Mutating a minibinder against a Paraburkholderia ArsR family regulator

A phenylalanine on a short strand is the landmark of this site on a DNA-binding ArsR family transcriptional regulator from an unclassified Paraburkholderia. Around it lie a proline-bearing loop, a helix and several charged side chains. The binder was a 73-residue, three-helix minibinder. All structures and binding effects here were predicted by computer, and none was measured.

Target sequence: MQASELTDDQVAEPVEMFRQIGDPTRLKIIAACLRVPMCVSYIAARYGLAQTLVSRHLRLLRAARGLRADRCGKQIFCVATDEHVKRVISDMAEHECEYPPSEFDEPTKEE

Starting binder: PNRQARYYERQARDLRRDQEEEPEKMRRFYRRNLRAAGVEGAEDVSAAEIARHFNEMADAYEELAREYRRRNQ

This is the structural model for those sequences.
Amino acid sequence: MQASELTDDQVAEPVEMFRQIGDPTRLKIIAACLRVPMCVSYIAARYGLAQTLVSRHLRLLRAARGLRADRCGKQIFCVATDEHVKRVISDMAEHECEYPPSEFDEPTKEE
Amino acid sequence: PNRQARYYERQARDLRRDQEEEPEKMRRFYRRNLRAAGVEGAEDVSAAEIARHFNEMADAYEELAREYRRRNQ
């Protein structure tokens, strides 16, 4: 099935995921979870965020299926739901590194 | 009593114990989650790197516990 032929039901879920990652804090959180499983306390400590705030953001990201939770012993970790979510976020990050706004906003350059 | 600090101390202790007593389980968990997320080279990640990752999580729990104990002194 081509992306241009998405049904109404198939469109609703991606829209919700984009809505949730359209928050600076949630974007940072999901980006941290793309390549390795992360627990709530580590995310909170690394980004200087209250643990209750991080837990709320993780709940929203999980409900939108951007992250999934997995248990190891008595710990719960989050990681990107699948390769597709990881690729979307990774590609956006790569784009930002290659074409930062200052270069993008400049007049067209001649070689 | 420092209930929050004790909670985080327990989380760190449990994580470190799992690594010491069941390191292969921790490695399988780590690689399973990398595969699920589509991370290339999940099987090539060294045991040391995996242990470092979990130790960083335990360190974060310990730092939170220390912070809570300072708040309640």

At the start, the binder's first helix reached target Gln51, Lys74 and Gln75. Its second lay over target Pro37, Cys72 and Phe77, and its third ran along target Met38 to Tyr42. Each variant was made from the current lead, initially this design, and compared with it.

The computed result for A37Y+V39I+H53I was much weaker binding. Binder Ala37 had made a backbone hydrogen bond with target Glu83, Val39 had rested on target Arg35 and Lys86, and His53 had hydrogen-bonded to the backbone of target Pro37. Isoleucine cannot make that last bond, but without a reliable pose the blame could not be placed.

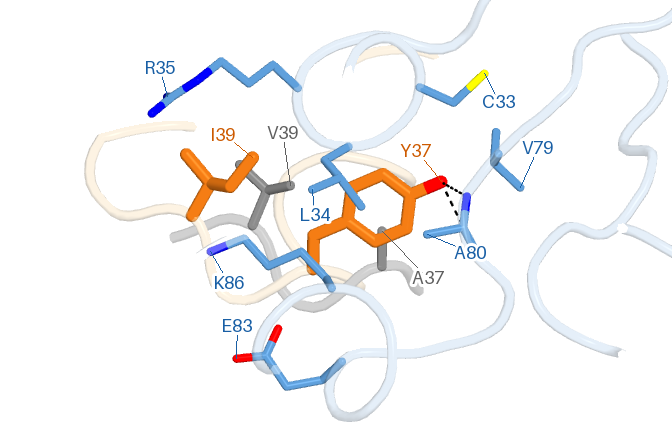
A37Y and V39I near target Arg35, Glu83 and Lys86, with old side chains gray, new ones orange and target residues blue. Only one of the repeated predictions is pictured each time, with dashes for its possible hydrogen bonds; the text follows the consensus of the predictions, so the two can differ.

For K25R+F29I+M57F, the binding outlook was likely negative. On the second helix, Lys25 had only grazed target Gly73, while Phe29 covered target Pro37, Cys72 and Phe77. Met57, on the third, had lain against target Met38, Cys39 and Tyr42. Reshaping both hydrophobic side chains may have spoiled the fit, though the new pose was too uncertain to tell.

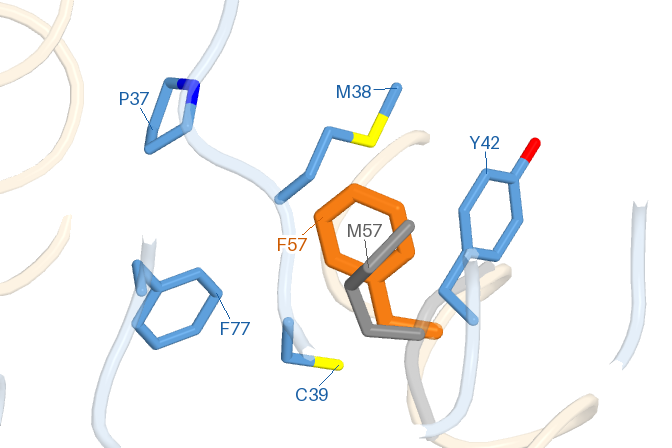
M57F laid onto the earlier design's pose, near target Met38, Cys39, Tyr42 and Phe77.

The A37D+M57L variant was a drop, predicted to bind far worse. It put an acid near target Glu83 and a branched side chain where flexible methionine had been. Either could have hurt, and again no dependable pose emerged.

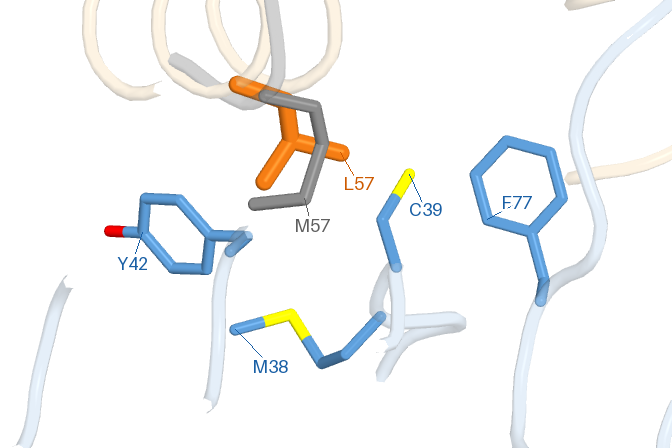
M57L beside target Met38, Cys39, Tyr42 and Phe77.

The Y7F+A60G variant showed improved binding in the model and became the current lead. Binder Tyr7 had lacked a steady contact, whereas Phe7 settled against target Ser41. Gly60 mostly gave up alanine's contact with target Tyr42, and binder Tyr61 gained packing and a backbone hydrogen bond there. Binder Tyr8 shifted from target Gln51 to Ala45. Losing the methyl may have let the helices resettle, but neither mutation was tried alone.

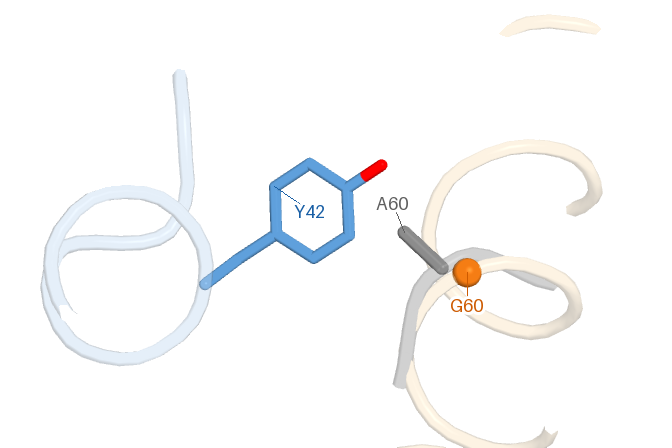
A60G beside target Tyr42, with the old binder laid onto the new pose.

Introducing Q11L+D14N+A36S was expected to lower binding. Leu11, on the first helix, kept the backbone hydrogen bond to target Gln75 but lost the side-chain one. Asn14 stayed marginal, Ser36 added a hydrogen bond to target Arg68, and binder Phe7 left target Ser41. The new bond apparently did not cover the losses.

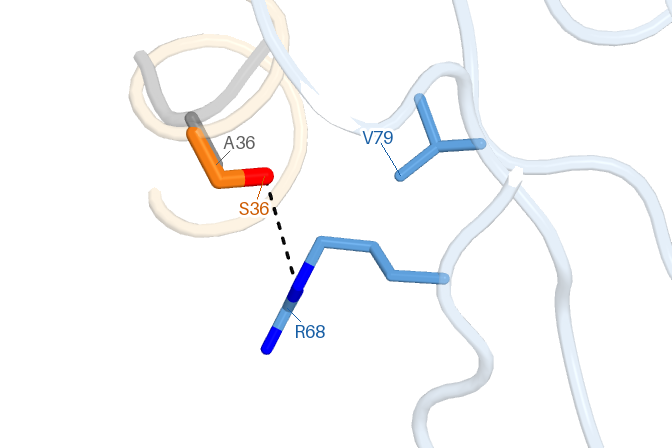
A36S near target Arg68 and Val79.

D18E alone was computed to weaken binding. Asp18, on the first helix, had skimmed target Cys72 and Gly73, and glutamate skimmed only Gly73. So small a contact change does not explain the result.

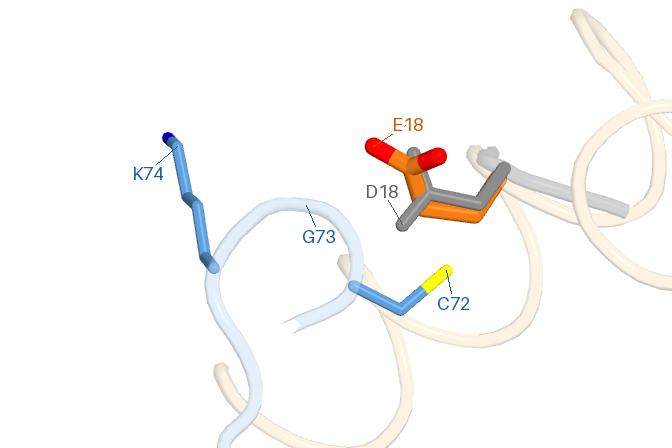
D18E beside target Cys72, Gly73 and Lys74.

The binding outlook for H53F was likely very negative. Binder His53 had leaned on target Val36 and hydrogen-bonded to the Pro37 backbone, and with phenylalanine no trustworthy pose remained. Like isoleucine earlier, it has no polar side-chain atom, suggesting that this exposed backbone wants a hydrogen-bonding partner.

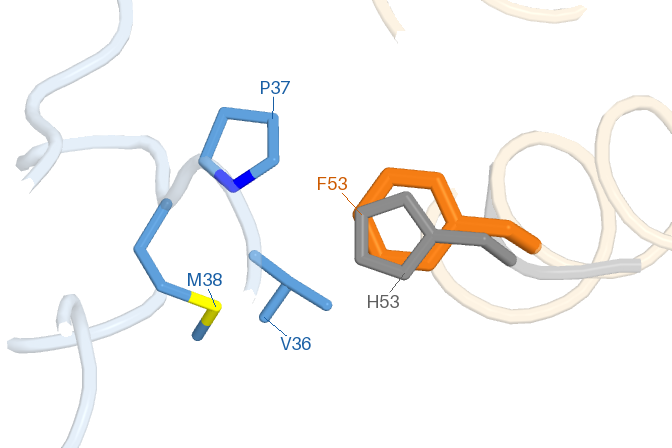
H53F beside target Val36, Pro37 and Met38.

K25L+L34Q+V39Y was a drop, with worse predicted binding. Leu25 gained packing on target Cys72, and Tyr39, in the binder's loop, extended to target Leu34. However, Gln34 lost the leucine's contact with target Val36, and binder Asn33 lost its hydrogen bond to target Asp70. Extra packing in one place may not have repaid these losses.

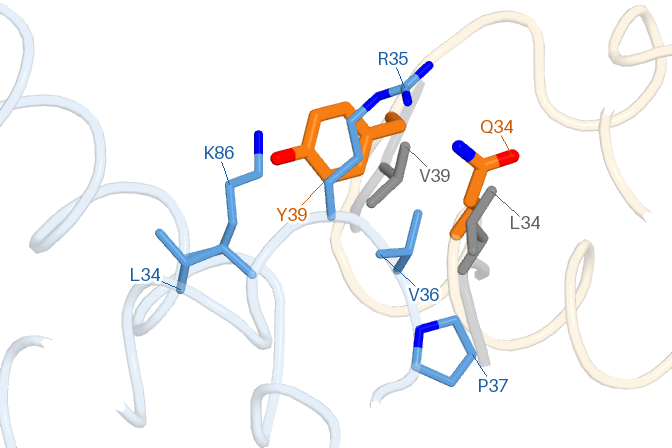
V39Y and L34Q near target Leu34, Arg35, Val36 and Lys86.

The F7Y+N33G variant showed reduced binding in the prediction. The restored Tyr7 only brushed target Ser41 and Gln51. Asn33 had packed on target Pro37 and Val79 and hydrogen-bonded to Arg68 and Asp70, and glycine kept almost none of that. Glycine can also loosen a helix.

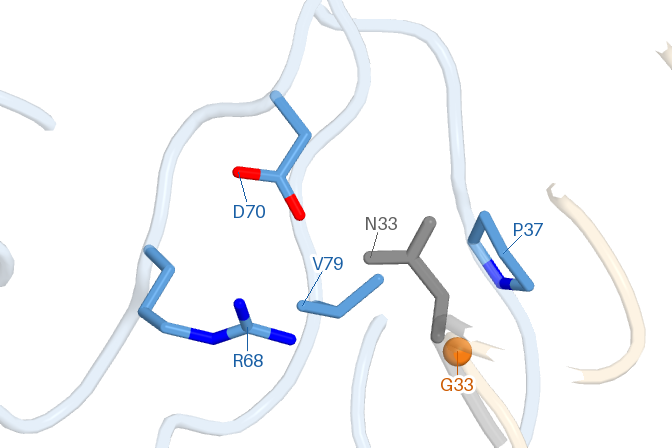
N33G near target Pro37, Arg68, Asp70 and Val79.

Introducing N33S was predicted to raise binding, and it was carried forward. Serine also gave up both hydrogen bonds but still packed on target Pro37. Elsewhere, binder Asp18 gained a hydrogen bond to the backbone of target Lys74, and binder Lys25 reached target Cys72. A small side chain, rather than none, may have let the binder sit closer to that turn.

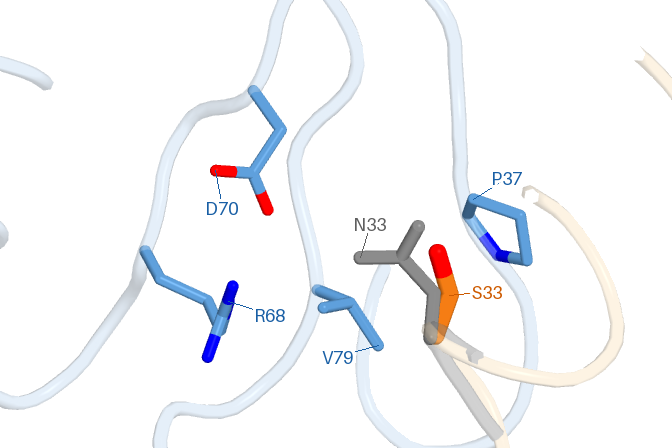
N33S near target Pro37, Arg68, Asp70 and Val79.

R17E+M26F+F29M gave tighter computed binding and became the current lead. Position 17 had no steady contact before or after. Phe26, on the second helix, added target Phe77 to methionine's contact with Cys72. Met29 kept target Pro37, Cys72 and Phe77 but left Asp70, which formed a salt bridge with binder Arg32. The new ring-to-ring packing is a plausible cause, though it was not isolated.

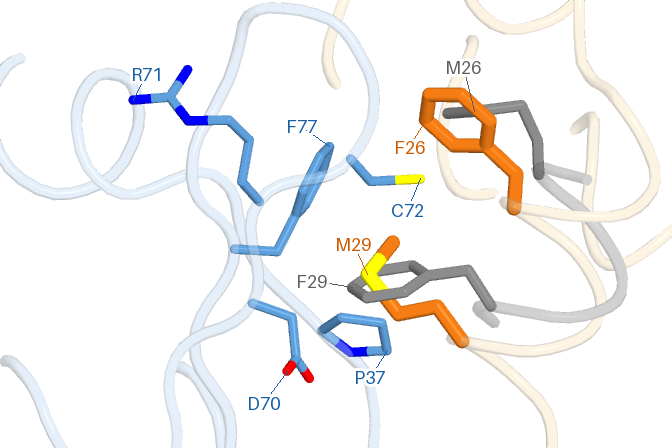
F29M and M26F near target Pro37, Asp70, Cys72 and Phe77.

For D18W+R32T, the binding outlook was likely strongly negative. Binder Asp18 had by then made both a salt bridge and a backbone hydrogen bond with target Lys74, while tryptophan merely lay against Gly73 and Lys74. Thr32 lost the salt bridge to target Asp70. Removing both charge pairs probably outweighed ending the repulsion between binder Arg32 and target Arg68.

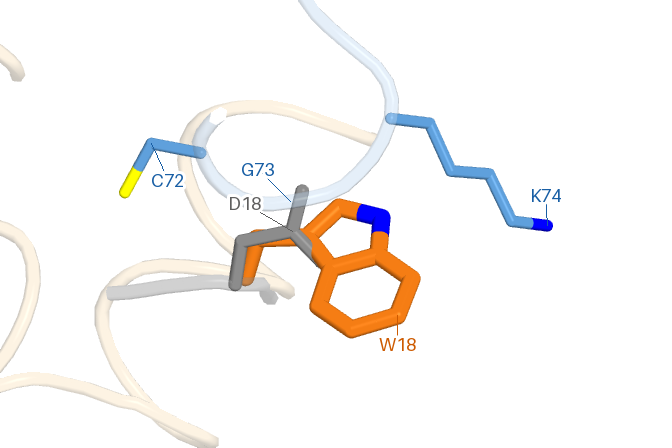
D18W beside target Cys72, Gly73 and Lys74.

Q4E+Y8L+M29F was a keeper, modelled to bind better. Position 4 stayed off the interface, and Leu8 packed on target Ala45 as tyrosine had. The returning Phe29 regained target Asp70, now with binder Phe26 alongside, and binder Met57 regained target Phe77. Fuller hydrophobic packing may explain the gain, which came despite losing the Arg32 salt bridge.

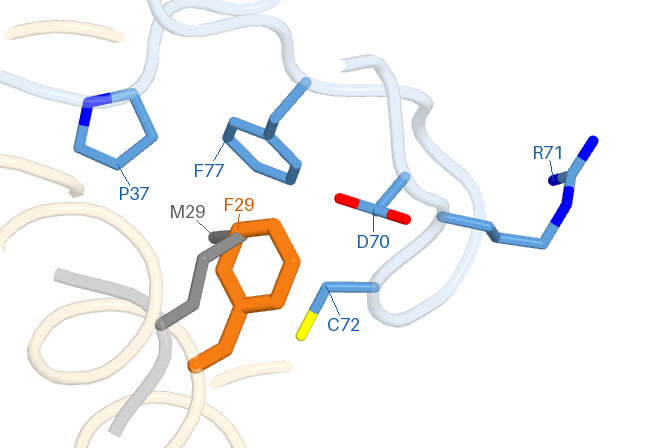
M29F near target Pro37, Asp70, Cys72 and Phe77.

The L15Y+F29L+A36I variant showed sharply reduced predicted binding. Tyr15 pressed on target Cys39, Gln75 and Phe77, which leucine had hardly reached. Leu29 kept the phenylalanine's partners, and Ile36 packed on target Arg68. Meanwhile binder Leu8 left target Ala45 and binder Gln11 lost its backbone bond to target Gln75, so the added bulk may have displaced the first helix.

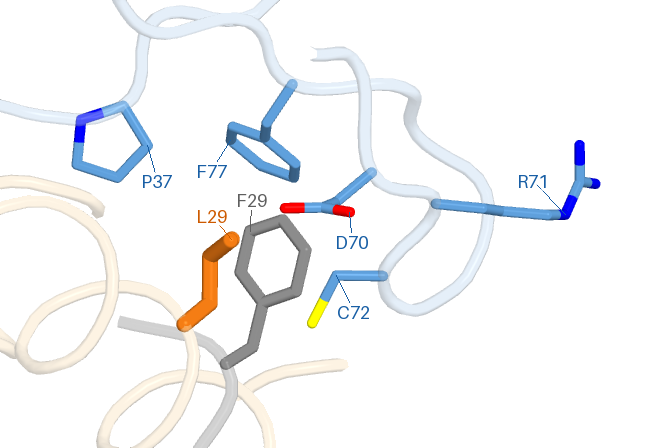
F29L near target Pro37, Asp70, Cys72 and Phe77.

Introducing L8Q+Y30R+Y61H was expected to lower binding substantially. Gln8 drew back from target Ala45, and Arg30 kept target Pro37 but lost Val36. His61, on the third helix, held target Ser41 and Tyr42 but no longer reached Cys39 or Gln75. All three changes made the binder's face more polar, which probably suited these surfaces poorly.

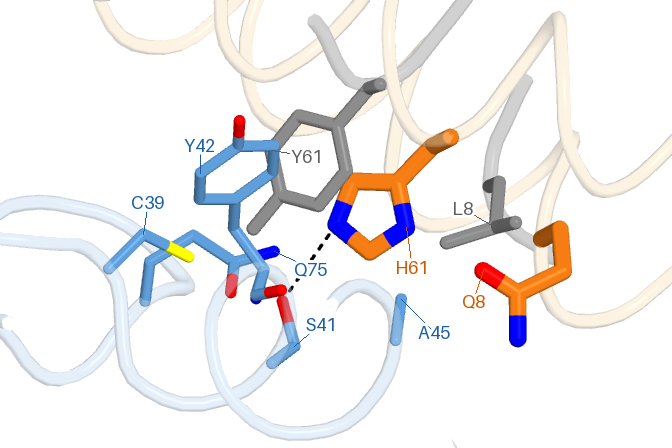
Y61H and L8Q near target Cys39, Ser41, Tyr42, Ala45 and Gln75.

Computed binding for F7L was essentially unaltered, and the current lead kept Phe7. Leucine lost the contact with target Ser41, while binder Gln11 gained a hydrogen bond to it. The ring therefore seemed dispensable.

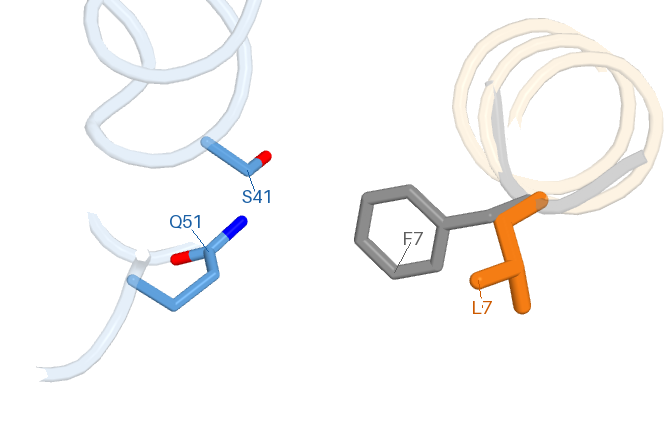
F7L near target Ser41 and Gln51.

The L15I+S33D binding outlook was likely very negative. Ile15 packed on target Gln75, but binder Gln11 lost its backbone bond there and binder Tyr61 its packing. Asp33 touched target Pro37 and Val79 while placing a negative charge near Asp70. Repulsion and a disturbed Gln75 region are both plausible causes.

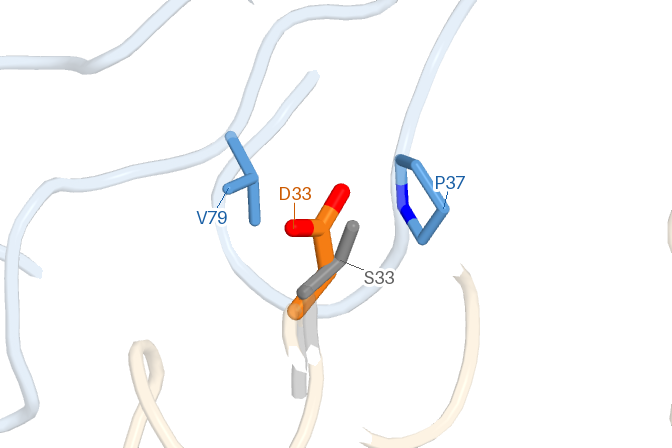
S33D beside target Pro37 and Val79.

The best design overall carried Q4E+Y7F+Y8L+R17E+M26F+N33S+A60G, with Phe29 back as it began. It was predicted to bind far better than the start, with a confidently modelled interface.

Final binder: PNREARFLERQARDLREDQEEEPEKFRRFYRRSLRAAGVEGAEDVSAAEIARHFNEMADGYEELAREYRRRNQ

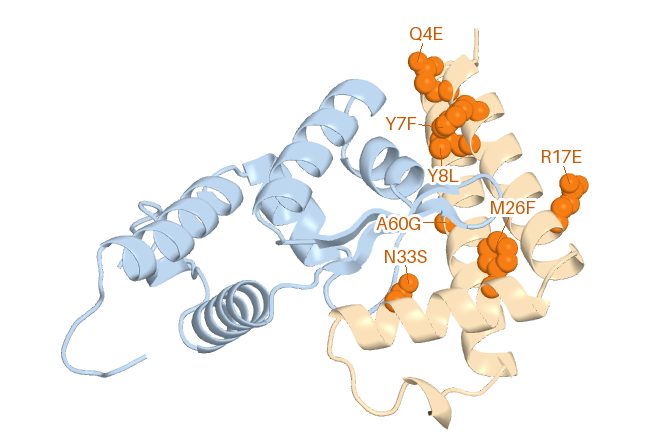
The final complex, with the target pale blue, the binder pale orange and side chains that differ from the start as orange spheres.

The predictions favor a hydrophobic center over target Pro37, Cys72 and Phe77, with phenylalanine at binder positions 26 and 29, although methionine was tolerated at 29. Binder Tyr30, Phe54 and Met57 extend that patch, and Tyr61 spans target Cys39 to Tyr42 and reaches Gln75. Around it, they favor well-placed polar groups: binder His53 for the target Pro37 backbone, Asp18 for target Lys74 and Gln11 for target Gln75. Small side chains suited binder positions 33 (serine) and 60 (glycine), and either phenylalanine or leucine served at 7.

The clearest things to avoid, from single mutations, are phenylalanine at binder position 53 and glutamate at 18. Combined variants also argue, less firmly, against an acid near target Asp70, replacing binder Leu15 or Met57, and making the packing residues more polar.